# Fitting a minibinder to an XkdN-like protein

The site on this XkdN-like protein from Eubacteriales poses a mixed chemical problem. Its helices offer greasy side chains, while the neighbouring loops expose backbone and polar groups. A binder has to cover the former while replacing any hydrogen bonds to water that it takes from the latter.

The target sequence: MSSLQEILNLNVVDNITHYVEISNRLKDKNGDNLKFKIRPISFEELNRLKRKSTFIDKNGQAIIDEGKLNTLCIIESTLEPSFKDIKSMEKLNTNTPEQYLNKVLLAGEIERLIKEILIISGFMESIDELVCDIKN

The starting binder, with 88 residues and three helices: GREELRELLEQVYAVARYNLRLAFRNLLRIKREDPAALRDAIARVDRQFRSRGAIVLENVEDDPELAREQREKWQAIFDSIDEVAAAQ

Predicted structure:
């Protein structure tokens, strides 16, 4: 029983970071598009963020706030730039990573960033599709 | 009890399939960026999942029905990895 419980704390087989470009307006110091360093979301992390993003509606039904979930996923999975950097948040007069994220990114940029995070986290493809892709 | 064990086995299998997708996504990246490392990466994935499968089957060895169910589920995982390995 305890050995099964230990499996639930499985390491992600791969914890490799990726660099993505999701904005044409945000530039680095060299004038190139800013590269966002992201990592995959673990199963445990996703479940935790889903619980944080769930509210009970008037009928007693559990509803996931998809916008909040996407925001929390970006905050947890983006390593650079960090949306948790206290100095940066204070500079823009924000009190939370969510407020900071919404001040620095446009809605379309947020949508593109969560899409990239979901791709590297394996959500866009089934196991069978991934097998086919690796074979070809 | 048995009901509690069955619920835990379902959680373990769901986690395993999630991690398998992550592992396969990384194999795609390795194939593109460092194809010489692909064979070794597949072997590591195989060892990890077979090790976890062995632990699962040990925990149900005294229950023939659960053992049969878990063997079938985990064989599907092994078959997916074997298919990837055979293509290389």
């Amino acid at each position: 029983m305890s050995s099964l419980q230990e499996i639930l704390n499985l390491n992600v087989v791969d914890n490799i970071t990726h660099y993505v470009e999701i904005s044409n307006r945000l530039k680095d110091k060299n004038g190139d598009n800013l590269k966002f360093k992201i990592r995959p979301i673990s199963f445990e992390e996703l479940n935790r963020l889903k619980r944080k993003s769930t509210f009970i509606d008037k009928n007693g039904q559990a509803i996931i706030d998809e916008g909040k979930l996407n925001t929390l996923c970006i905050i947890e999975s983006t390593l650079e730039p960090s949306f948790k950097d206290i100095k940066s948040m204070e500079k823009l007069n924000t009190n939370t990573p969510e407020q900071y994220l919404n001040k620095v990114l446009l809605a379309g940029e947020i949508e593109r960033l969560i899409k990239e995070i979901l791709i590297i986290s394996g959500f866009m493809e089934s196991i069978d599709e991934l097998v086919c892709d690796i074979k070809n | 009890g048995r009901e509690e064990l069955r619920e835990l086995l379902e959680q373990v299998y769901a986690v395993a399939r999630y991690n398998l997708r992550l592992a396969f996504r990384n194999l795609l990246r390795i194939k593109r960026e460092d194809p010489a490392a692909l064979r070794d990466a597949i072997a590591r994935v195989d060892r990890q999942f077979r090790s976890r499968g062995a632990i699962v089957l040990e925990n149900v060895e005294d229950d023939p029905e659960l053992a049969r169910e878990q063997r079938e589920k985990w064989q599907a995982i092994f078959d997916s990895i074997d298919e990837v390995a055979a293509a290389q």

All structures and outcomes here are computed predictions, and no binding was measured. Each variant mutates the best binder so far, called the template, and is compared with it.

## The binder's far end

What does Gln88Ile do to complex formation? It is predicted to leave it essentially unaffected. The binder's terminal glutamine only grazes target Ile134, and isoleucine finds no lasting contact, so the template stays.

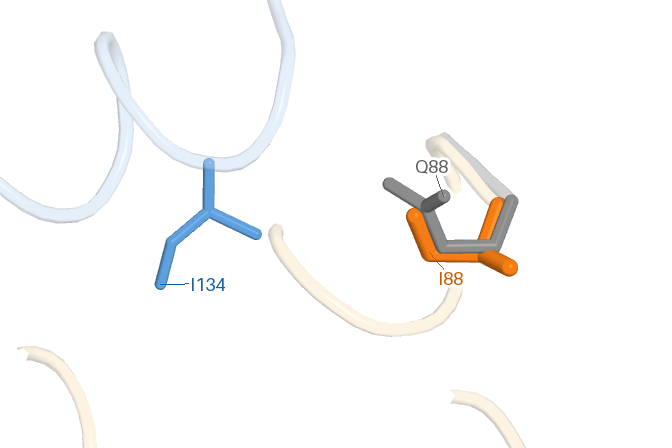
Gln88Ile near target Ile134, with the old side chain in gray, the new one in orange and the target's residues in blue. In every panel, a dashed line is a polar contact in that particular model; the discussion ignores those that don't recur across predictions.

Is Val84Phe a stronger binder than the template, or a weaker one? Much weaker, by prediction. This helix 3 valine rests against target Val131 and Ile134. With phenylalanine, no reliable complex emerges, perhaps because the ring needs more room than the patch allows.

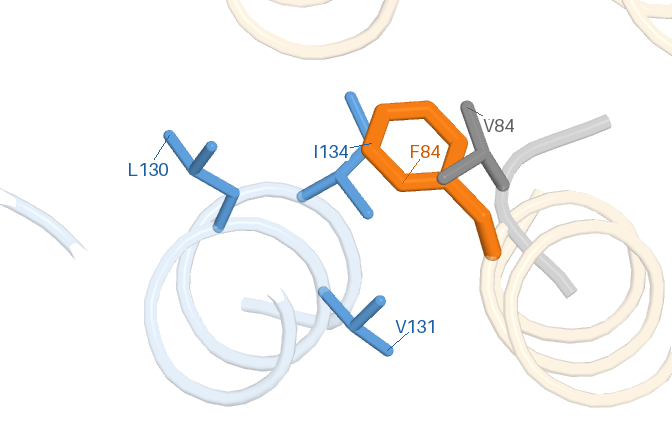
Val84Phe beside target Leu130, Val131 and Ile134.

## The middle of helix 1

Does Asn19Gln disrupt association with the target? No, association is predicted to improve. The asparagine only brushes target Leu10, Asn11 and Val12, whereas glutamine, one carbon longer, hydrogen-bonds to Asn11. The extra reach probably helps, and binder Arg25 also gains packing on target Met124 and Leu130. This becomes the template.

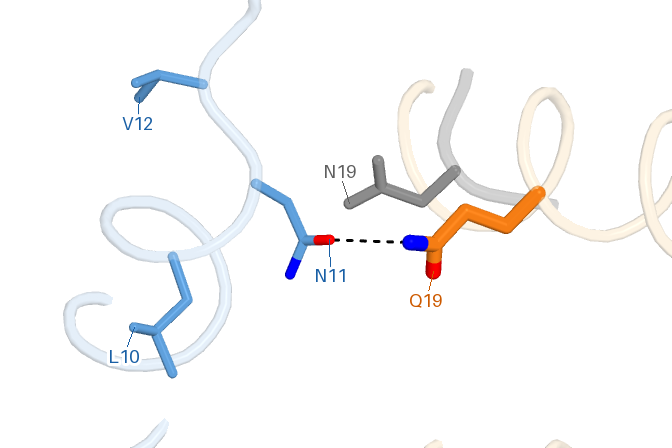
Asn19Gln beside target Leu10, Asn11 and Val12.

Is Gln11Glu a weaker or stronger partner? Weaker, the prediction suggests. Both side chains lie against target Leu8, so the local contact explains little. Further along helix 1, binder Tyr18 moves its hydrogen bond from the backbone of target Ile120 to that of Ile41, hinting at a shifted fit.

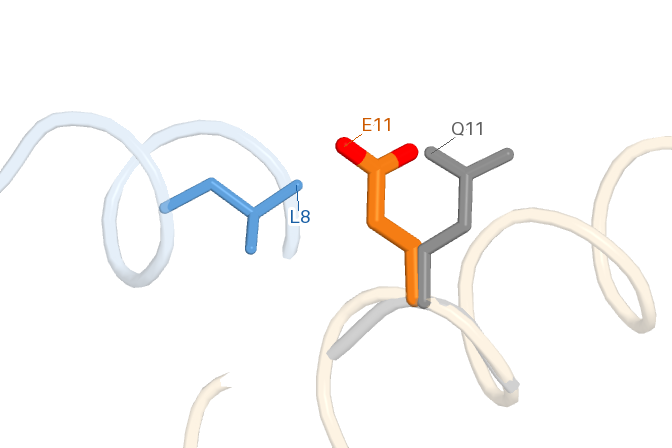
Gln11Glu near target Leu8, with the old binder laid onto the new pose.

Does binding get worse or better with Gln11Glu/Tyr18Gln? Better, according to the model. Binder position 18 gives up target Ile120 and Met124, and its glutamine hydrogen-bonds to the Ser121 backbone while lying against Gly122 and Phe123. Binder Glu11, Ala14 and Val15 now reach target Phe43, although Gln19 loses its hydrogen bond.

Since Gln11Glu alone does worse, Tyr18Gln appears to drive the gain, perhaps because a slim amide suits this loop. Both mutations enter the template.

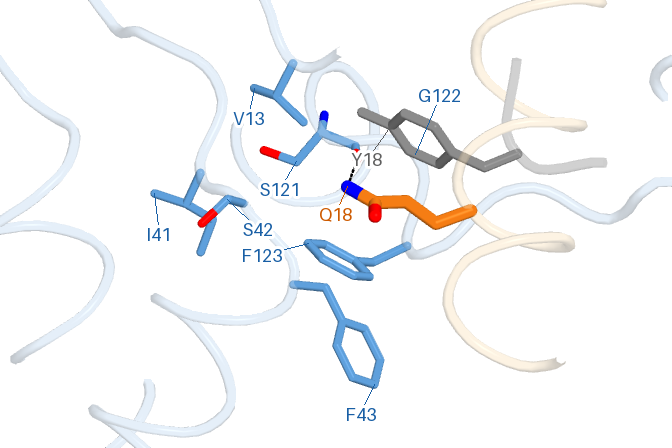
Tyr18Gln among target Phe43, Ser121, Gly122 and Phe123.

Is Val12Ala/Gln18Arg/Glu83Arg a gain, a loss or neutral for binding? A large predicted loss. Alanine gives up most of the valine's packing on target Leu4, Ile7 and Leu8. Arg18 bonds to the backbone of target Ile41 instead of Ser121. On helix 3, Arg83 trades a salt bridge with target Lys135 for one with Asp128, leaving two positive charges close together. Any of these could contribute.

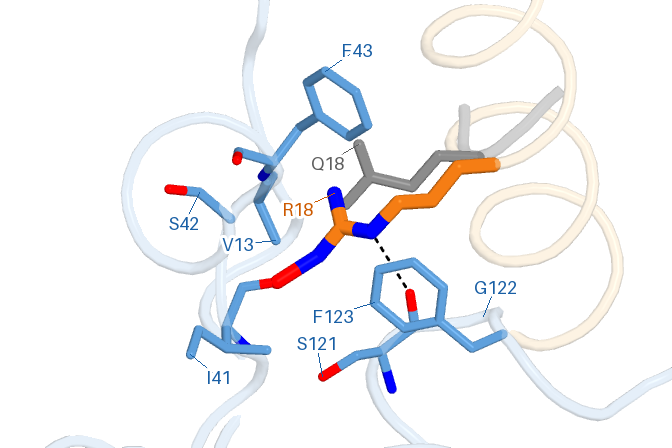
Gln18Arg among target Ile41, Phe43, Ser121 and Phe123.

How does Leu22Tyr/Asn26Gln/Arg52Met affect complex formation? It is predicted to favour it. On helix 1, Leu22 touches target Ser121 and Gly122, while tyrosine spans Val12, Asp14, Pro40 and Ser121. Position 26 goes from no lasting contact to skimming target Ile16. On helix 2, methionine settles on target Ile7, which arginine only brushed.

The broader ring and the greasier side chain both look useful, but their effects cannot be separated. All three mutations are carried forward.

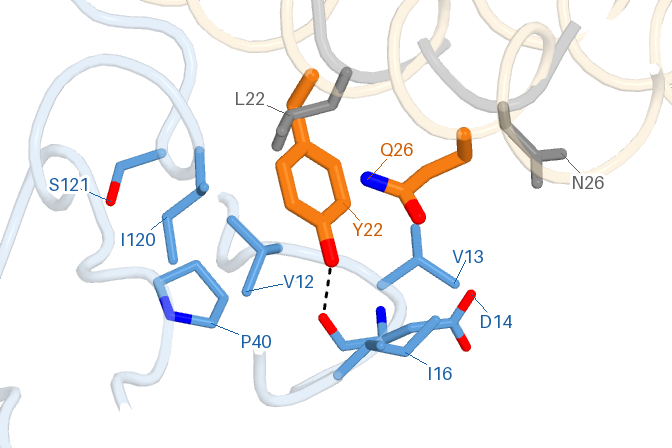
Leu22Tyr/Asn26Gln near target Val12, Asp14, Ile16, Pro40 and Ser121.

## Around the target's Glu125 loop and last helix

Which describes Arg21Lys, a stronger binder or a weaker one? A far weaker one, in the model. This helix 1 arginine hydrogen-bonds to the backbone of both target Gly122 and Glu125. Lysine keeps the charge and the packing on Ile127 and Leu130, but bonds only to Glu125. Arginine's broad guanidinium group seems necessary to bridge the two.

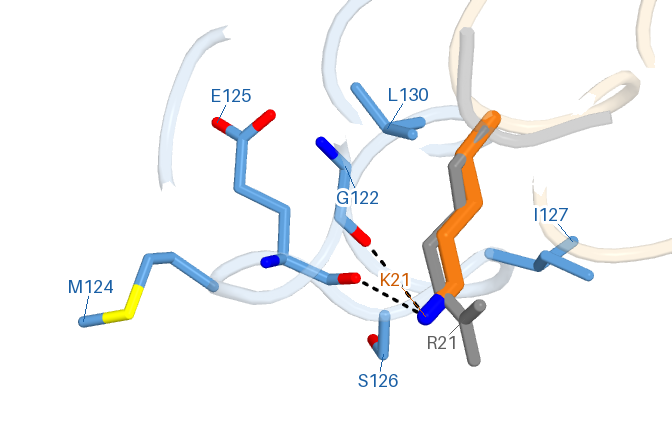
Arg21Lys beside target Gly122, Glu125, Ile127 and Leu130.

Does Glu11Ser/Leu20Ala/Phe24His disrupt association? Yes, it is predicted to. Along helix 1, serine and alanine retreat from target Leu8 and Ile127, respectively. Histidine keeps the phenylalanine's contacts with target Leu130 and Ile134 but loses Ile127 and Val131. Thinner, more polar cover for these greasy surfaces is a plausible cause, though no single mutation can be blamed.

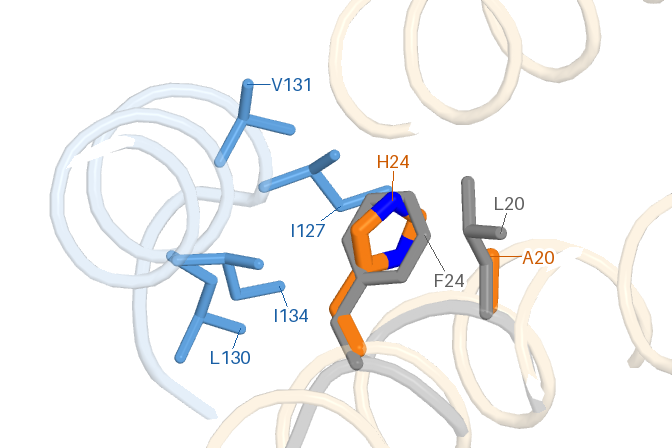
Phe24His and Leu20Ala against target Ile127, Leu130, Val131 and Ile134.

Does Arg25Asn make a weaker or stronger partner? Weaker, as modelled. This helix 1 arginine leans on target Ile119 and forms a salt bridge with Glu125. The short, neutral asparagine offers only a hydrogen bond to Glu125, apparently an incomplete substitute.

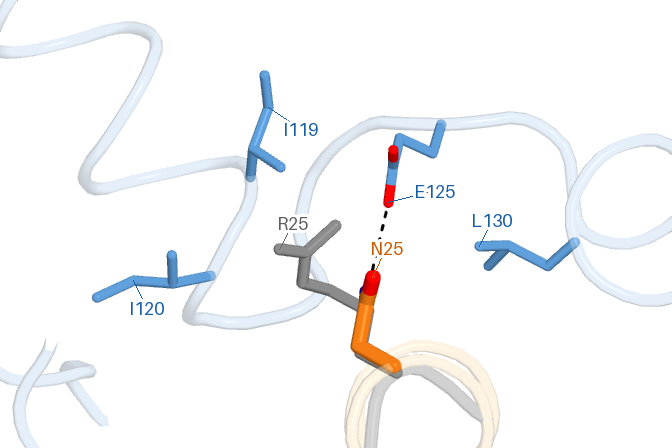
Arg25Asn near target Ile119 and Glu125.

Is binding worse or better with Glu11Gln/Arg21Lys/Tyr22His? Much worse, the model predicts. Gln11 loosens its contact with target Leu8, and Lys21 again misses the Gly122 backbone. His22 gains a hydrogen bond to target Asp14 but lets go of Pro40 and Ser121. Arg21Lys is very costly alone, so the part played by the others is unclear.

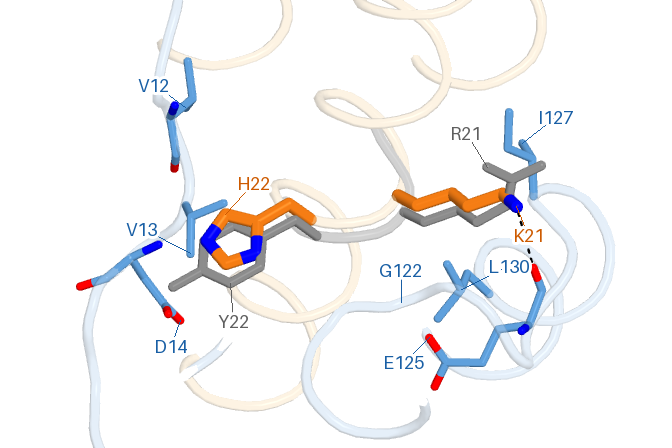
Tyr22His and Arg21Lys near target Val12, Asp14, Gly122 and Glu125.

Does Arg17Gln count as a gain, a loss or neutral? Neutral, by prediction. Both side chains reach from helix 1 to rest on target Ile127, suggesting that the charge matters little here. The template keeps arginine.

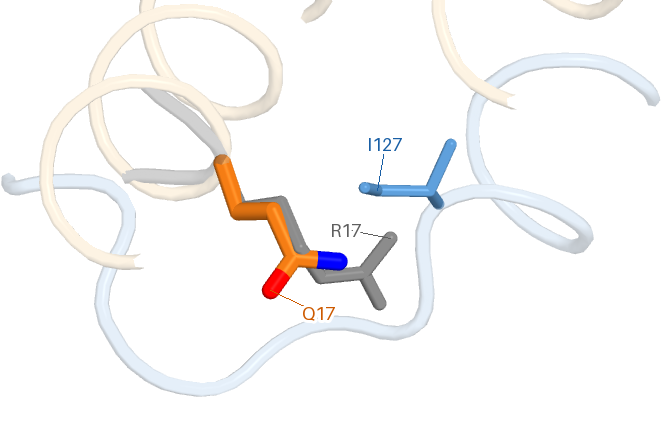
Arg17Gln beside target Ile127.

What happens to complex formation with Gln18Tyr/Arg21Val/Met52Val? It is predicted to be strongly disfavoured. The mutations replace both side chains that bond to the backbone from target Ser121 to Glu125, and shorten the one on Ile7. No dependable pose results, so the new contacts are unknown, but valine's side chain cannot supply arginine's hydrogen bonds.

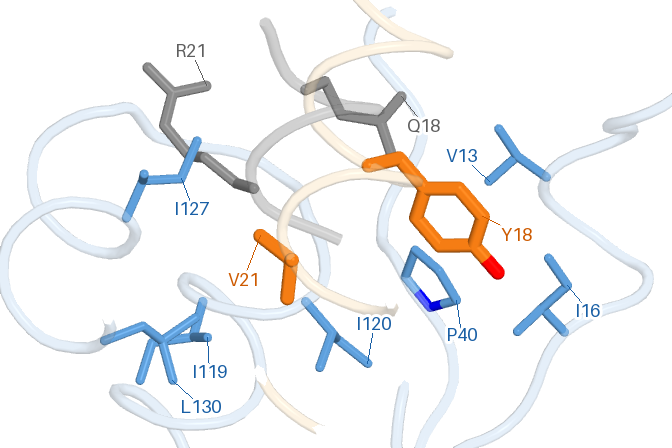
Gln18Tyr and Arg21Val, with target Ile119, Ile120, Ile127 and Leu130.

Does Arg25Met bind more strongly or more weakly? Far more weakly, in the prediction. Methionine packs against target Ile120 and Leu130 instead of Ile119, but the salt bridge with Glu125 disappears, as does binder Arg21's bond to that residue's backbone. The order of arginine, then asparagine, then methionine suggests that Glu125 wants a polar partner, ideally a positive one.

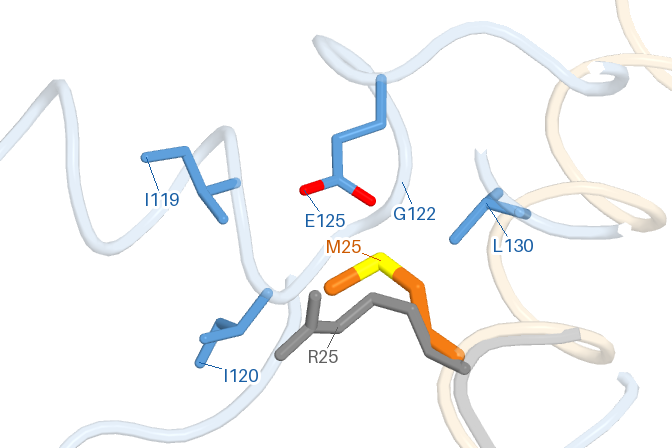
Arg25Met among target Ile119, Ile120, Glu125 and Leu130.

## Across the binding face

Does Gln18Arg/Val84Leu disrupt association? Yes, severely, according to the model. Arginine keeps the glutamine's packing on target Phe43, Gly122 and Phe123 but lacks its bond to the Ser121 backbone. Leucine retains target Val131 and Ile134 and adds Lys135. The missing bond and crowding at binder position 84 are both candidates, and each fits an earlier result.

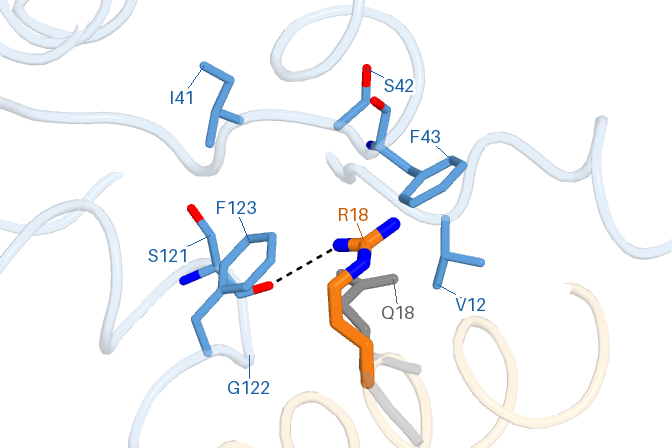
Gln18Arg beside target Phe43, Ser121, Gly122 and Phe123.

Is Leu8Ile/Tyr22Trp/Asn59Val a weaker or stronger partner? Much weaker, the prediction indicates. On helix 1, isoleucine keeps target Leu4 but loses Met1 and Leu8, while tryptophan trades all the tyrosine's contacts for target Val13. On helix 2, valine still touches target Leu4 but drops the asparagine's hydrogen bonds to Ser3 and the Met1 backbone. The damage may well be shared.

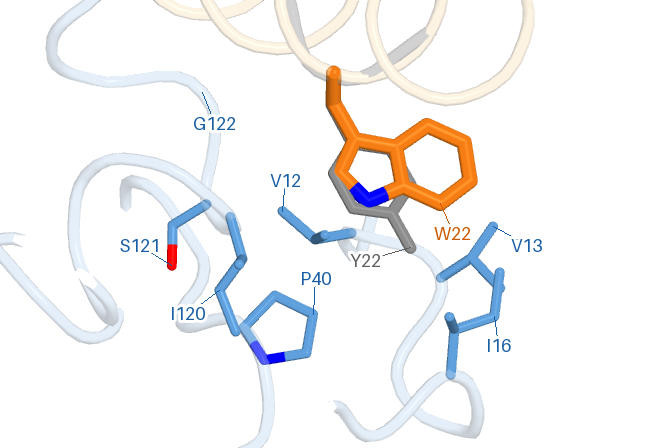
Tyr22Trp near target Val12, Val13, Pro40 and Ser121.

Does binding worsen or improve with Phe24Met/Leu27Ala/Ile55Val? Most likely neither, by prediction, so the template stays. On helix 1, methionine holds target Leu130 and Ile134 but loses Ile127 and Val131, and alanine nearly leaves Ile134. On helix 2, valine preserves the contacts with target Ser3 and Ile7.

Met24 loses the same contacts as His24 did, so that earlier setback may owe more to histidine's polarity or to the accompanying mutations.

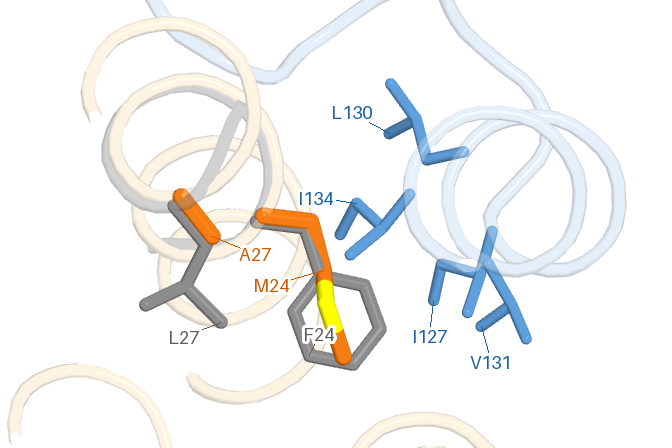
Phe24Met and Leu27Ala against target Ile127, Leu130, Val131 and Ile134.

Is Leu9Val/Arg21Phe/Ile55Phe a gain, a loss or neutral? A large loss is predicted. The mutations shorten a helix 1 side chain on target Leu4, remove the arginine bridging Gly122 and Glu125, and add bulk beside Ser3 and Ile7. No credible pose remains to inspect, though losing binder Arg21 is a likely contributor.

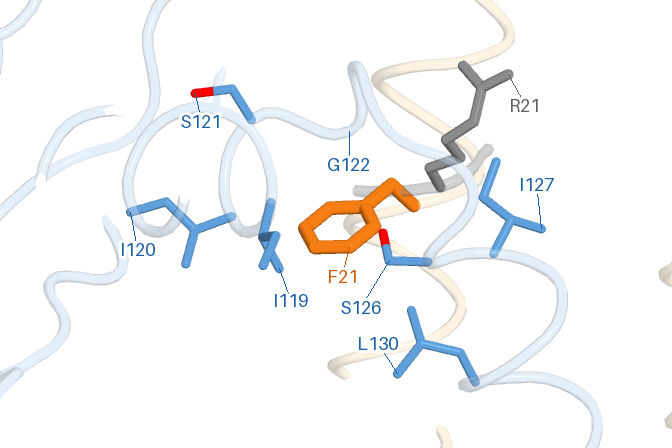
Arg21Phe, with target Gly122, Ile127 and Leu130.

## What the target wants

The best design is the template that follows Leu22Tyr/Asn26Gln/Arg52Met and also carries Gln11Glu, Tyr18Gln and Asn19Gln. Its interface is confidently modelled, and it is predicted to bind far better than the start.

Its sequence: GREELRELLEEVYAVARQQLRYAFRQLLRIKREDPAALRDAIARVDRQFRSMGAIVLENVEDDPELAREQREKWQAIFDSIDEVAAAQ

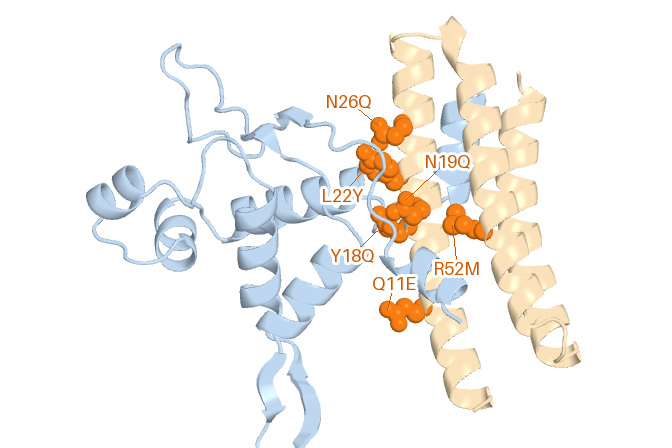
The whole final complex, with the target in pale blue, the binder in pale orange and side chains that differ from the start as orange spheres.

The predictions favour precise polar contacts from the middle of helix 1. The clearest are binder Arg21, bridging the backbone of target Gly122 and Glu125, and binder Arg25, pairing with the Glu125 side chain. Glutamine is favoured at binder position 18, where it bonds to the target's Ser121 backbone, and also at 19. Tyr22 and Met52 belong to a favourable combination, although neither is tested alone.

Nonpolar packing flanks this centre. Binder Leu8, Val12 and Val15 cover the target's first helix, with Asn59 adding hydrogen bonds at its tip, while binder Leu20, Phe24 and a compact Val84 cover the last. Binder positions 17 and 88 tolerate the changes tried, as do 24, 27 and 55 when given smaller nonpolar side chains together.

The predictions argue against replacing Arg21, even with lysine, removing the charge at 25, or putting a bulky ring at 84. Arginine at 18 and the paring back of several hydrophobic contacts alongside added polarity also look risky, though that evidence comes only from combined mutations.